Interviewer: A tryptophan on one strand of the target, an Imm8 family immunity protein from Achromobacter, meets all three heavy-chain loops of our antibody Fv.

The target sequence is MKVLALKYLGFGNESLNSFAPDHPKNFCLWLDLSIGFLDEDDGDFFQVGICTPTWLAHQVSIRQVVVPRNLLIVEEFCFDVIKKKIEEIIMQSARDSGAESMAALSRYFSWEFDI

The starting Fv is VH: QVQLQESGPGLVKPSETLSLTCTVSGGSIEEYLSEWGWIRQPPGKGLEWIGSIFDVGQKYYNPSLKSRVTISVDTSKNQFSLKMNSMTAADTAVYYCARLLDKLLLRLLLRLGELFDYWGQGTLVTVSS VL: QSALTQPPSVSGAPGQRVAISCTGSSALIGAGRFVHWYQQLPRTAPKLLIYGNDKRLSGVPDRFSGSQSGTSASLVITGLQPEDEADYFCQSYDVRLRSWVFGTGTKVTVL

The predicted pose of the binder on its target:
């Protein structure tokens, strides 16, 4: 069984290491991920939204209904917690083939080749 | 139906800061998975994306302009704005605001069958002494 | 050079077919990527015609059609009309660079 690895985590051209939202309990951030097999240099591009219940409640109050896809909901911004959960999802998504692994990741993250 | 309208000065002196505002009506700027952007077109030339704000939070800028561009949002007025510092004659252009079709938004629209096109009419900004 | 390349101009007589190509890298055109097409009449804002490679916006005549194959997209106008004389731009989004890219533009002339 091949090992999936997180190749990159951030947003835009910047690493998430140096970023924190202005309001740690009221935000939504869409993160960029590169995920691939450990023995390969390349990875596929994915996106995931990280948001808080307070932010989501505001969205529902505006739109009445939100159909959330590819969201991780956290009480407060914490880089280590967010990264750890993303890595757990990646590990649980490993399958015998690349195609099956990308399909499994797509249940949680927006995959660049998904339509 | 959603409509966008640019407002701001049509004349800016060299080295000064351009400020433009886009007012959105008939819909909410806070619509989920929405990307609201600024595009410019020099006279007789093509379109250049300046920057945008995604989901009223994350901002993205054209790398060639990033050092002098700021985009902001005022949700209480349903508006988003552009500031561009250090204007030169090369920045003379028609400036448009628009709702951009992101990959995530397009995926949602295809499932819901909803279709829309949102560009402002544009505002000419001339940079002249 | 622009990342999305179009021919500078195409022309046709009324009733004829014209095609406008838009070529780019696999980061911009291909599987999981969407090309949009805009019409810009003189001194007006761009107007969306085709979105998602091949979907016509409501109110766009069916003589306009879009397609994509490989790293190329195409806008086709059949039954060319005098009012179709305009500039046409393709547009895509580079998901890895988080950047919007417009094509170089094509002027359609009706003879």
């Amino acid at each position: 069984m091949k090992v999936l690895a997180l190749k990159y985590l951030g947003f835009g051209n910047e690493s998430l290491n140096s970023f924190a939202p202005d309001h740690p309990k009221n935000f939504c951030l869409w993160l960029d991920l590169s995920i691939g097999f450990l023995d390969e240099d390349d990875g596929d591009f994915f996106q995931v939204g990280i948001c808080t219940p307070t932010w989501l409640a505001h969205q529902v109050s505006i739109r009445q209904v939100v159909v959330p896809r590819n969201l991780l909901i956290v009480e407060e911004f914490c880089f280590d917690v967010i990264k750890k959960k993303i890595e757990e999802i990646i590990m649980q998504s490993a399958r015998d083939s690349g195609a099956e692994s990308m399909a499994a990741l797509s249940r949680y993250f927006s995959w660049e080749f998904d339509i | 139906q959603v409509q966008l309208q640019e407002s701001g000065p049509g004349l800016v002196k060299p080295s000064e800061t351009l400020s433009l505002t886009c007012t959105v009506s008939g819909g909410s700027i806070e619509e989920y998975l929405s990307e609201w952007g600024w595009i410019r077109q020099p006279p007789g030339k093509g379109l250049e994306w300046i920057g945008s704000i995604f989901d009223v939070g994350q901002k993205y800028y054209n790398p060639s302009l990033k050092s002098r561009v700021t985009i902001s949002v005022d949700t209480s007025k349903n508006q988003f704005s552009l500031k561009m510092n250090s204007m030169t004659a090369a920045d003379t252009a028609v400036y448009y605001c628009a709702r951009l079709l992101d990959k995530l938004l397009l995926r949602l629209l295809l499932r819901l069958g909803e279709l829309f096109d949102y560009w402002g009419q544009g505002t000419l900004v001339t940079v002249s002494s | 050079q622009s990342a999305l390349t179009q021919p500078p101009s195409v022309s046709g007589a009324p009733g004829q077919r014209v095609a406008i190509s838009c070529t780019g890298s696999s980061a911009l055109i291909g599987a999981g990527r969407f090309v949009h097409w805009y019409q810009q009449l003189p001194r007006t804002a761009p107007k969306l015609l085709i979105y998602g490679n091949d979907k016509r916006l409501s109110g766009v005549p069916d003589r306009f059609s879009g397609s994509q194959s490989g790293t190329s997209a195409s806008l086709v106008i059949t039954g060319l009309q005098p009012e179709d004389e305009a500039d046409y731009f393709c547009q895509s989004y580079d998901v890895r660079l988080r950047s919007w890219v417009f094509g170089t533009g094509t002027k359609v002339t009706v003879l």

How do we read the interface?

Designer: That residue is Trp30. Numbering is sequential along each chain; H: and L: mark the antibody's heavy and light chains, and unprefixed residues are the target's. All structures and binding changes here come from calculation, not experiment.

Interviewer: What does the first round, L:A31P, do?

Designer: L:Ala31, in CDR-L1, only grazes Phe113. Predicted affinity is higher, making this the incumbent, the design to beat. Proline rests against the aromatic ring, probably adding nonpolar contact and stiffening the loop.

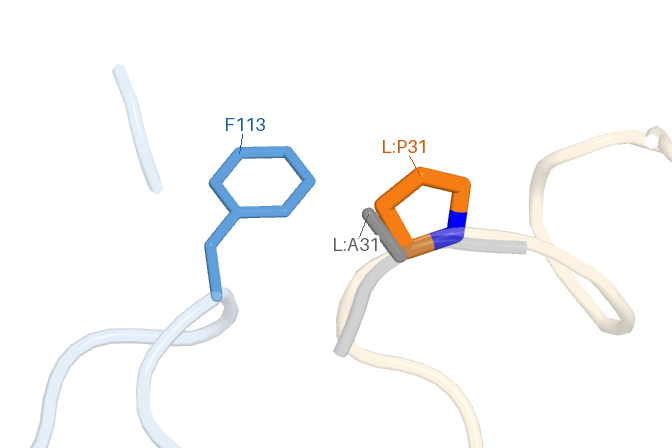
L:A31P beside Phe113, with the old side chain gray, the new one orange and target residues blue. Throughout, dashed lines are the polar contacts of just the one model drawn; a bond that most other predictions lack is treated as absent in the text.

Interviewer: And H:D55N, in CDR-H2?

Designer: The aspartate brushes Cys28, Trp30 and Trp55. The mutation is predicted to improve binding and is kept. Asparagine hydrogen-bonds to the Cys28 backbone, and H:Tyr32 to Trp30. A neutral amide may suit these uncharged neighbors better.

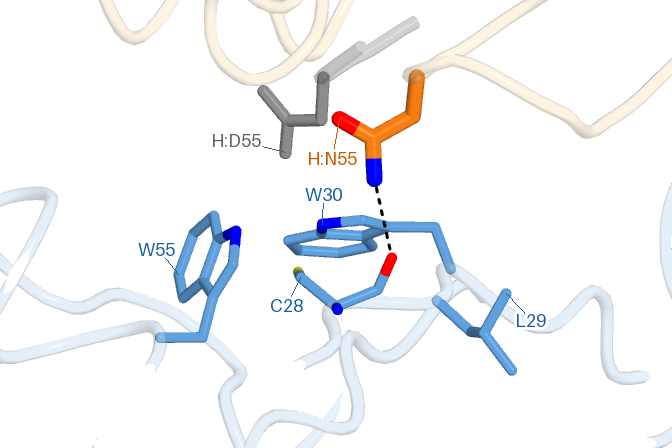
H:D55N with Cys28, Trp30 and Trp55.

Interviewer: What about H:L33D/L:R96M?

Designer: H:Leu33, in CDR-H1, lies against Trp30, and L:Arg96, in CDR-L3, against Phe45. The pair is strongly disfavored by the calculation. Both contacts persist, but the antibody shifts and several hydrogen bonds disappear. Charge against Trp30 may be costly, though either mutation could be responsible.

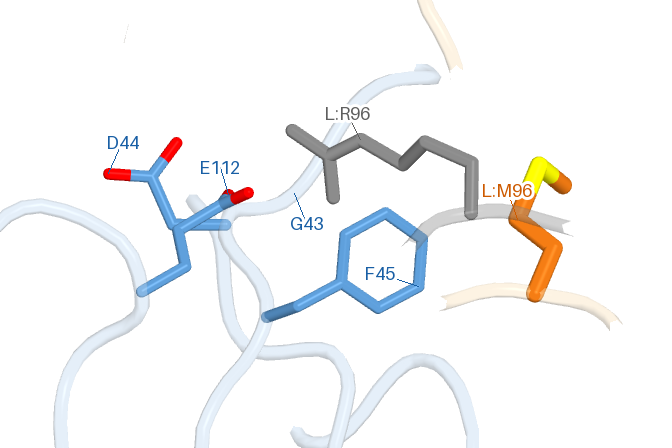
L:R96M with Gly43, Phe45 and Glu112.

Interviewer: How does H:Q58W fare?

Designer: This CDR-H2 glutamine touches Phe11, Leu29 and Trp30, and hydrogen-bonds to the Trp30 backbone. Predicted affinity is much lower, with no reliable docking. Tryptophan is probably too bulky to reproduce that bond.

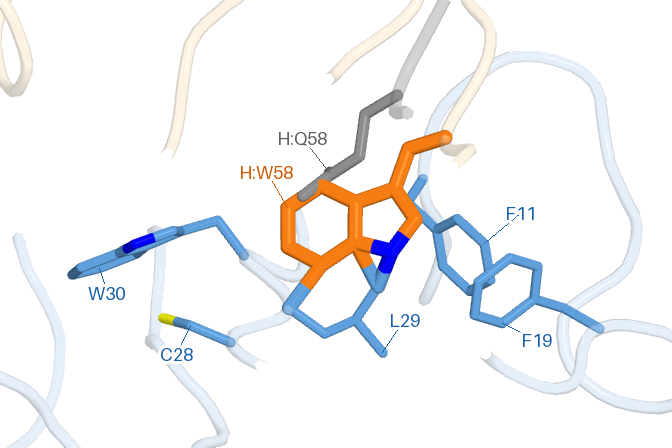
H:Q58W with Phe11, Leu29 and Trp30.

Interviewer: And H:F54M, in the same loop?

Designer: H:Phe54 leans on Trp30. The predicted effect is about neutral, so the incumbent stays. Methionine retains the contact, suggesting that nonpolar bulk can substitute for the ring.

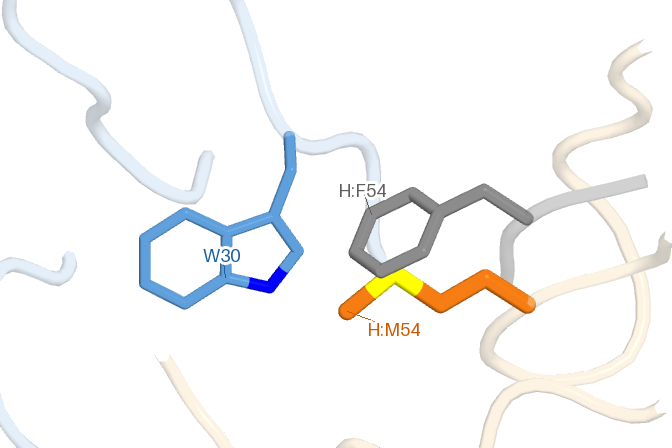
H:F54M beside Trp30.

Interviewer: What happens with H:K103Y/H:R107K, in CDR-H3?

Designer: H:Lys103 hydrogen-bonds to the Glu112 backbone, and H:Arg107 to Ser110. The calculation favors the pair, and both carry forward. Tyrosine only skims Gln47 and Glu112, while the new lysine bonds to Ser110 and the Trp111 backbone. H:Leu108 gains a backbone bond to Arg69. The loop may sit better, but neither mutation can be credited alone.

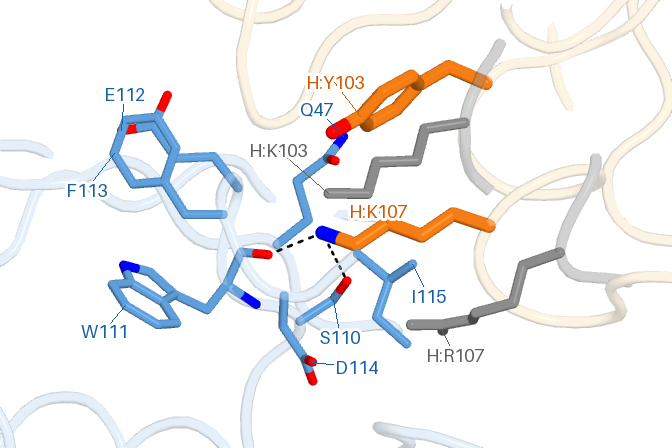
H:K103Y/H:R107K with Gln47, Ser110, Trp111 and Glu112.

Interviewer: What about H:L33Q by itself?

Designer: The leucine contacts Trp30. The mutation is predicted to impair binding severely. Glutamine still reaches the ring, but H:Leu108 loses its contacts with Trp30 and Arg69. Even uncharged polarity seems unwelcome here.

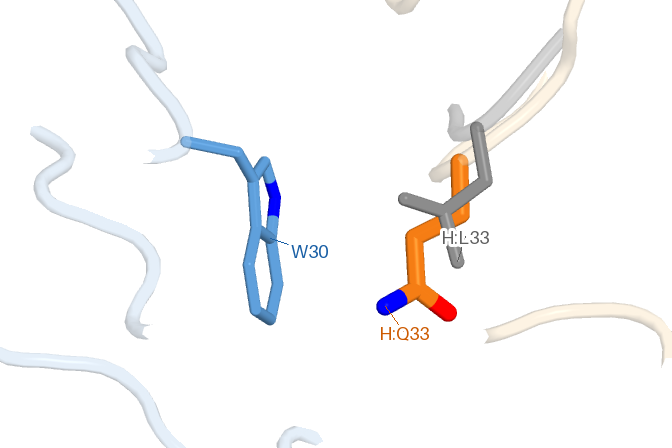
H:L33Q beside Trp30.

Interviewer: Next is H:Q58N/H:Y103L/H:K107G.

Designer: H:Gln58 bonds to the Trp30 backbone, H:Lys107 to Ser110 and Trp111, and H:Tyr103 makes only light contact. The predicted effect is strongly negative, and the complex is left uncertain. Shortening one hydrogen-bonding side chain and removing another may loosen two anchors at once.

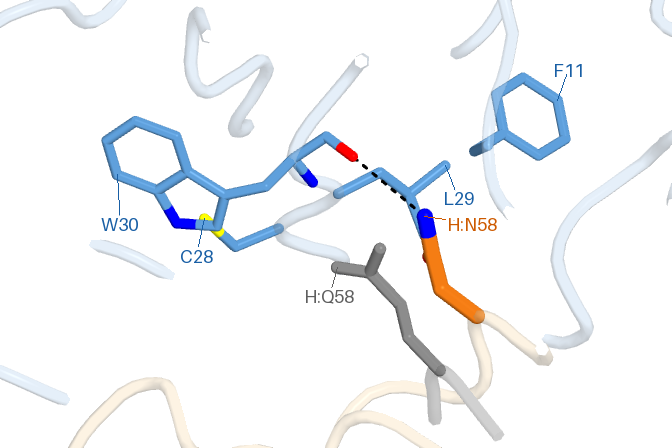
H:Q58N with Phe11, Leu29 and Trp30.

Interviewer: And H:E31T/H:K107Y?

Designer: H:Glu31, in CDR-H1, has no consistent partner at this stage; H:Lys107 has the same two bonds. Predicted affinity is far lower, and no dependable arrangement emerges. Tyrosine may fit poorly where a slender amine reaches, although threonine could contribute.

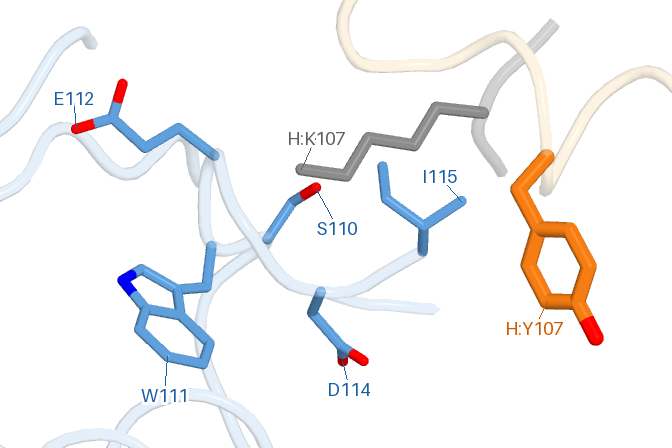
H:K107Y with Ser110, Trp111 and Glu112.

Interviewer: What comes of H:F54S/H:Y103F/L:R33Y?

Designer: H:Phe54 covers Trp30, H:Tyr103 grazes Gln47 and Glu112, and L:Arg33, in CDR-L1, forms a salt bridge with Glu112. The calculation heavily disfavors the set and cannot place the antibody convincingly. Sacrificing both nonpolar cover and a charge pair is a plausible cause.

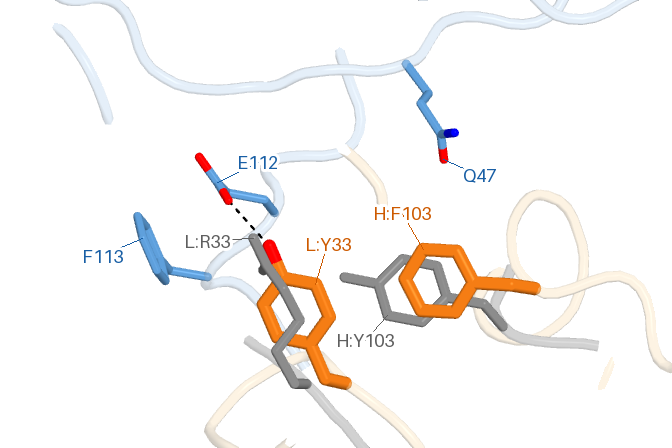
L:R33Y and H:Y103F with Gln47, Glu112 and Phe113.

Interviewer: How about H:Y60F/H:L108Y/H:R111Q?

Designer: H:Tyr60, in CDR-H2, touches Phe11 and Gly12. In CDR-H3, H:Leu108 contacts Trp30 and Arg69, while H:Arg111 has no stable partner. The predicted effect is positive, giving a new incumbent. Phenylalanine keeps Phe11, and H:Tyr108 adds contact with Ser110 and a hydrogen bond to Asn70. Glutamine removes a positive charge that lies near Arg69 in the starting design. Any of these may help. The bonds gained in round two vanish, so they appear dispensable.

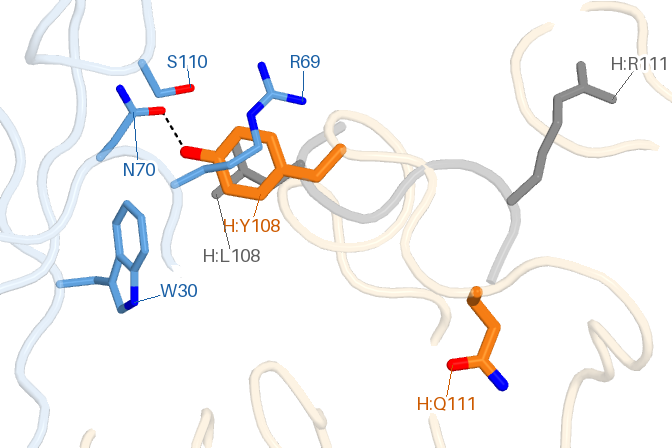
H:L108Y and H:R111Q with Trp30, Arg69, Asn70 and Ser110.

Interviewer: And H:Y32F/H:L33Q/H:G57V?

Designer: H:Tyr32, in CDR-H1, rests on Trp55 and Val66, its backbone bonded to Gln59. H:Leu33 meets Trp30, and H:Gly57, in CDR-H2, has no lasting contact. Predicted affinity is lower. Phenylalanine keeps Trp55 and Gln59, and valine brushes Phe19, Cys28 and Leu29, but H:Tyr108 loses Trp30, Arg69 and Asn70. Given round seven, the glutamine is the likeliest cause.

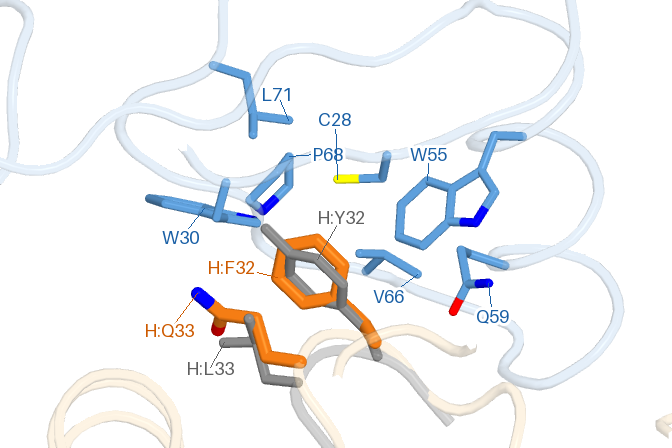
H:Y32F and H:L33Q with Trp30, Trp55, Gln59 and Val66.

Interviewer: What does H:Y32K do alone?

Designer: It replaces the ring lying on Trp55 and Val66, and is predicted to impair binding greatly. Lysine touches Trp55 and Gln59 but misses Val66, and H:Tyr108 again loses contacts. This patch probably prefers a broad aromatic face to a charged chain.

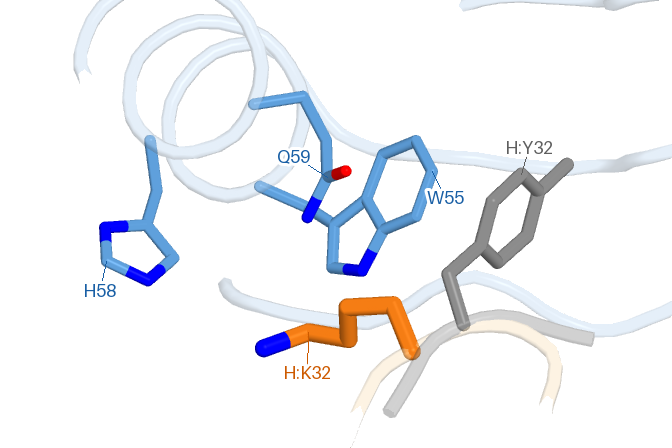
H:Y32K with Trp55, His58 and Gln59, the old binder overlaid on the new pose.

Interviewer: And H:L33E/L:R98W?

Designer: H:Leu33 sits against Trp30; L:Arg98, in CDR-L3, bonds to the Trp30 backbone and pairs with Asp32. The predicted effect is sharply negative. Glutamate scarcely reaches Trp30. The new tryptophan touches Gly12 and hydrogen-bonds to Asp32, but cannot form a salt bridge. Both losses may matter.

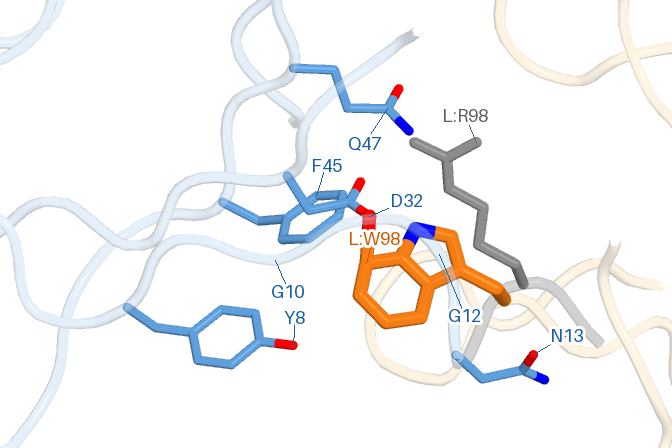
L:R98W with Gly12, Asp32 and Phe45.

Interviewer: What about H:Y32V/H:L104H?

Designer: H:Tyr32 spans Trp55 and Val66, while H:Leu104, in CDR-H3, contacts Trp30 and Gln47. The pair is strongly disfavored by the calculation. Valine keeps only Trp55; histidine retains Trp30 and bonds to Gln47. The antibody moves, and H:Glu30 loses His58 and Gln59. The new bond apparently cannot offset thinner nonpolar contact.

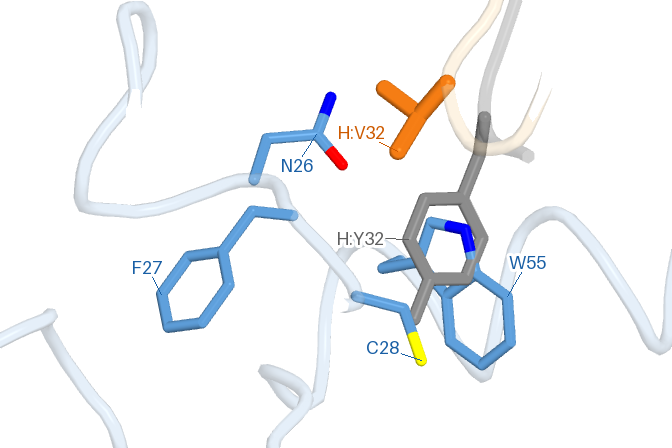
H:Y32V with Cys28 and Trp55, the old binder overlaid on the new pose.

Interviewer: How does H:F60K turn out?

Designer: The phenylalanine lies against Phe11. Predicted affinity is much lower, with no trustworthy placement. Since tyrosine and phenylalanine are both accommodated, this spot seems to want a ring rather than a charge.

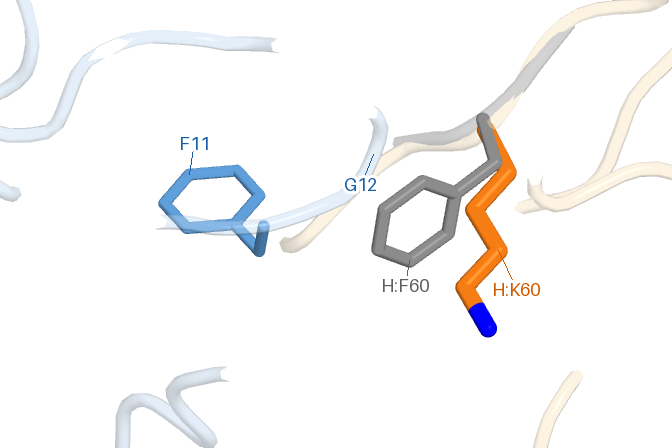
H:F60K with Phe11 and Gly12, the variant overlaid on the earlier design's pose.

Interviewer: And H:G57D/H:Y108N/L:L97V?

Designer: H:Gly57 lacks a steady partner, H:Tyr108 contacts Trp30, Arg69, Asn70 and Ser110, and L:Leu97, in CDR-L3, grazes Gly12 and Asn13. Predicted affinity is essentially unchanged, so the incumbent remains. Aspartate bonds to the Cys28 backbone, asparagine bonds to the Val67 backbone and touches Arg69, and valine makes the same light contacts. New hydrogen bonds may compensate for the lost ring.

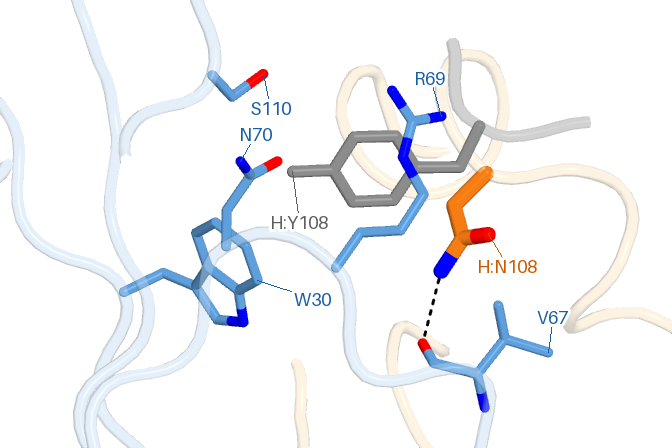
H:Y108N with Trp30, Val67, Arg69 and Asn70.

Interviewer: Which design comes out best?

Designer: The one from round eleven, carrying L:A31P and H:D55N/H:Y60F/H:K103Y/H:R107K/H:L108Y/H:R111Q. Its predicted affinity is far higher than the starting design's, and its interface is confidently modelled.

Its sequence is VH: QVQLQESGPGLVKPSETLSLTCTVSGGSIEEYLSEWGWIRQPPGKGLEWIGSIFNVGQKFYNPSLKSRVTISVDTSKNQFSLKMNSMTAADTAVYYCARLLDYLLLKYLLQLGELFDYWGQGTLVTVSS VL: QSALTQPPSVSGAPGQRVAISCTGSSALIGPGRFVHWYQQLPRTAPKLLIYGNDKRLSGVPDRFSGSQSGTSASLVITGLQPEDEADYFCQSYDVRLRSWVFGTGTKVTVL

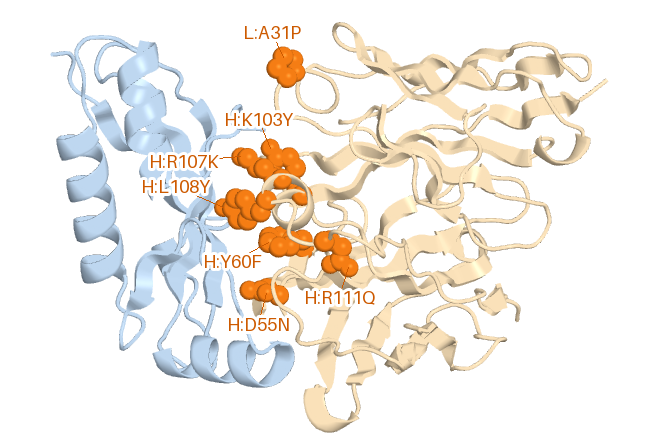
The final complex, with the target pale blue, the binder pale orange and side chains that differ from the start as orange spheres.

Interviewer: What does this target want from a binder?

Designer: The predictions favor nonpolar cover around Trp30 from H:Leu33, H:Phe54 and H:Leu104, with methionine tolerated at H:54. They favor aromatic rings at H:32, against Trp55 and Val66, and H:60, against Phe11, plus proline at L:31 beside Phe113 and a neutral amide at H:55. H:Tyr108 fits, but appears replaceable alongside other mutations.

The favored polar anchors are H:Gln58 at the Trp30 backbone, H:Lys107 at Ser110 and Trp111, L:Arg33 at Glu112 and L:Arg98 at Asp32, though the last three change only in combinations. The predictions argue against polar residues at H:33, lysine in place of either aromatic ring, and tryptophan's bulk at H:58.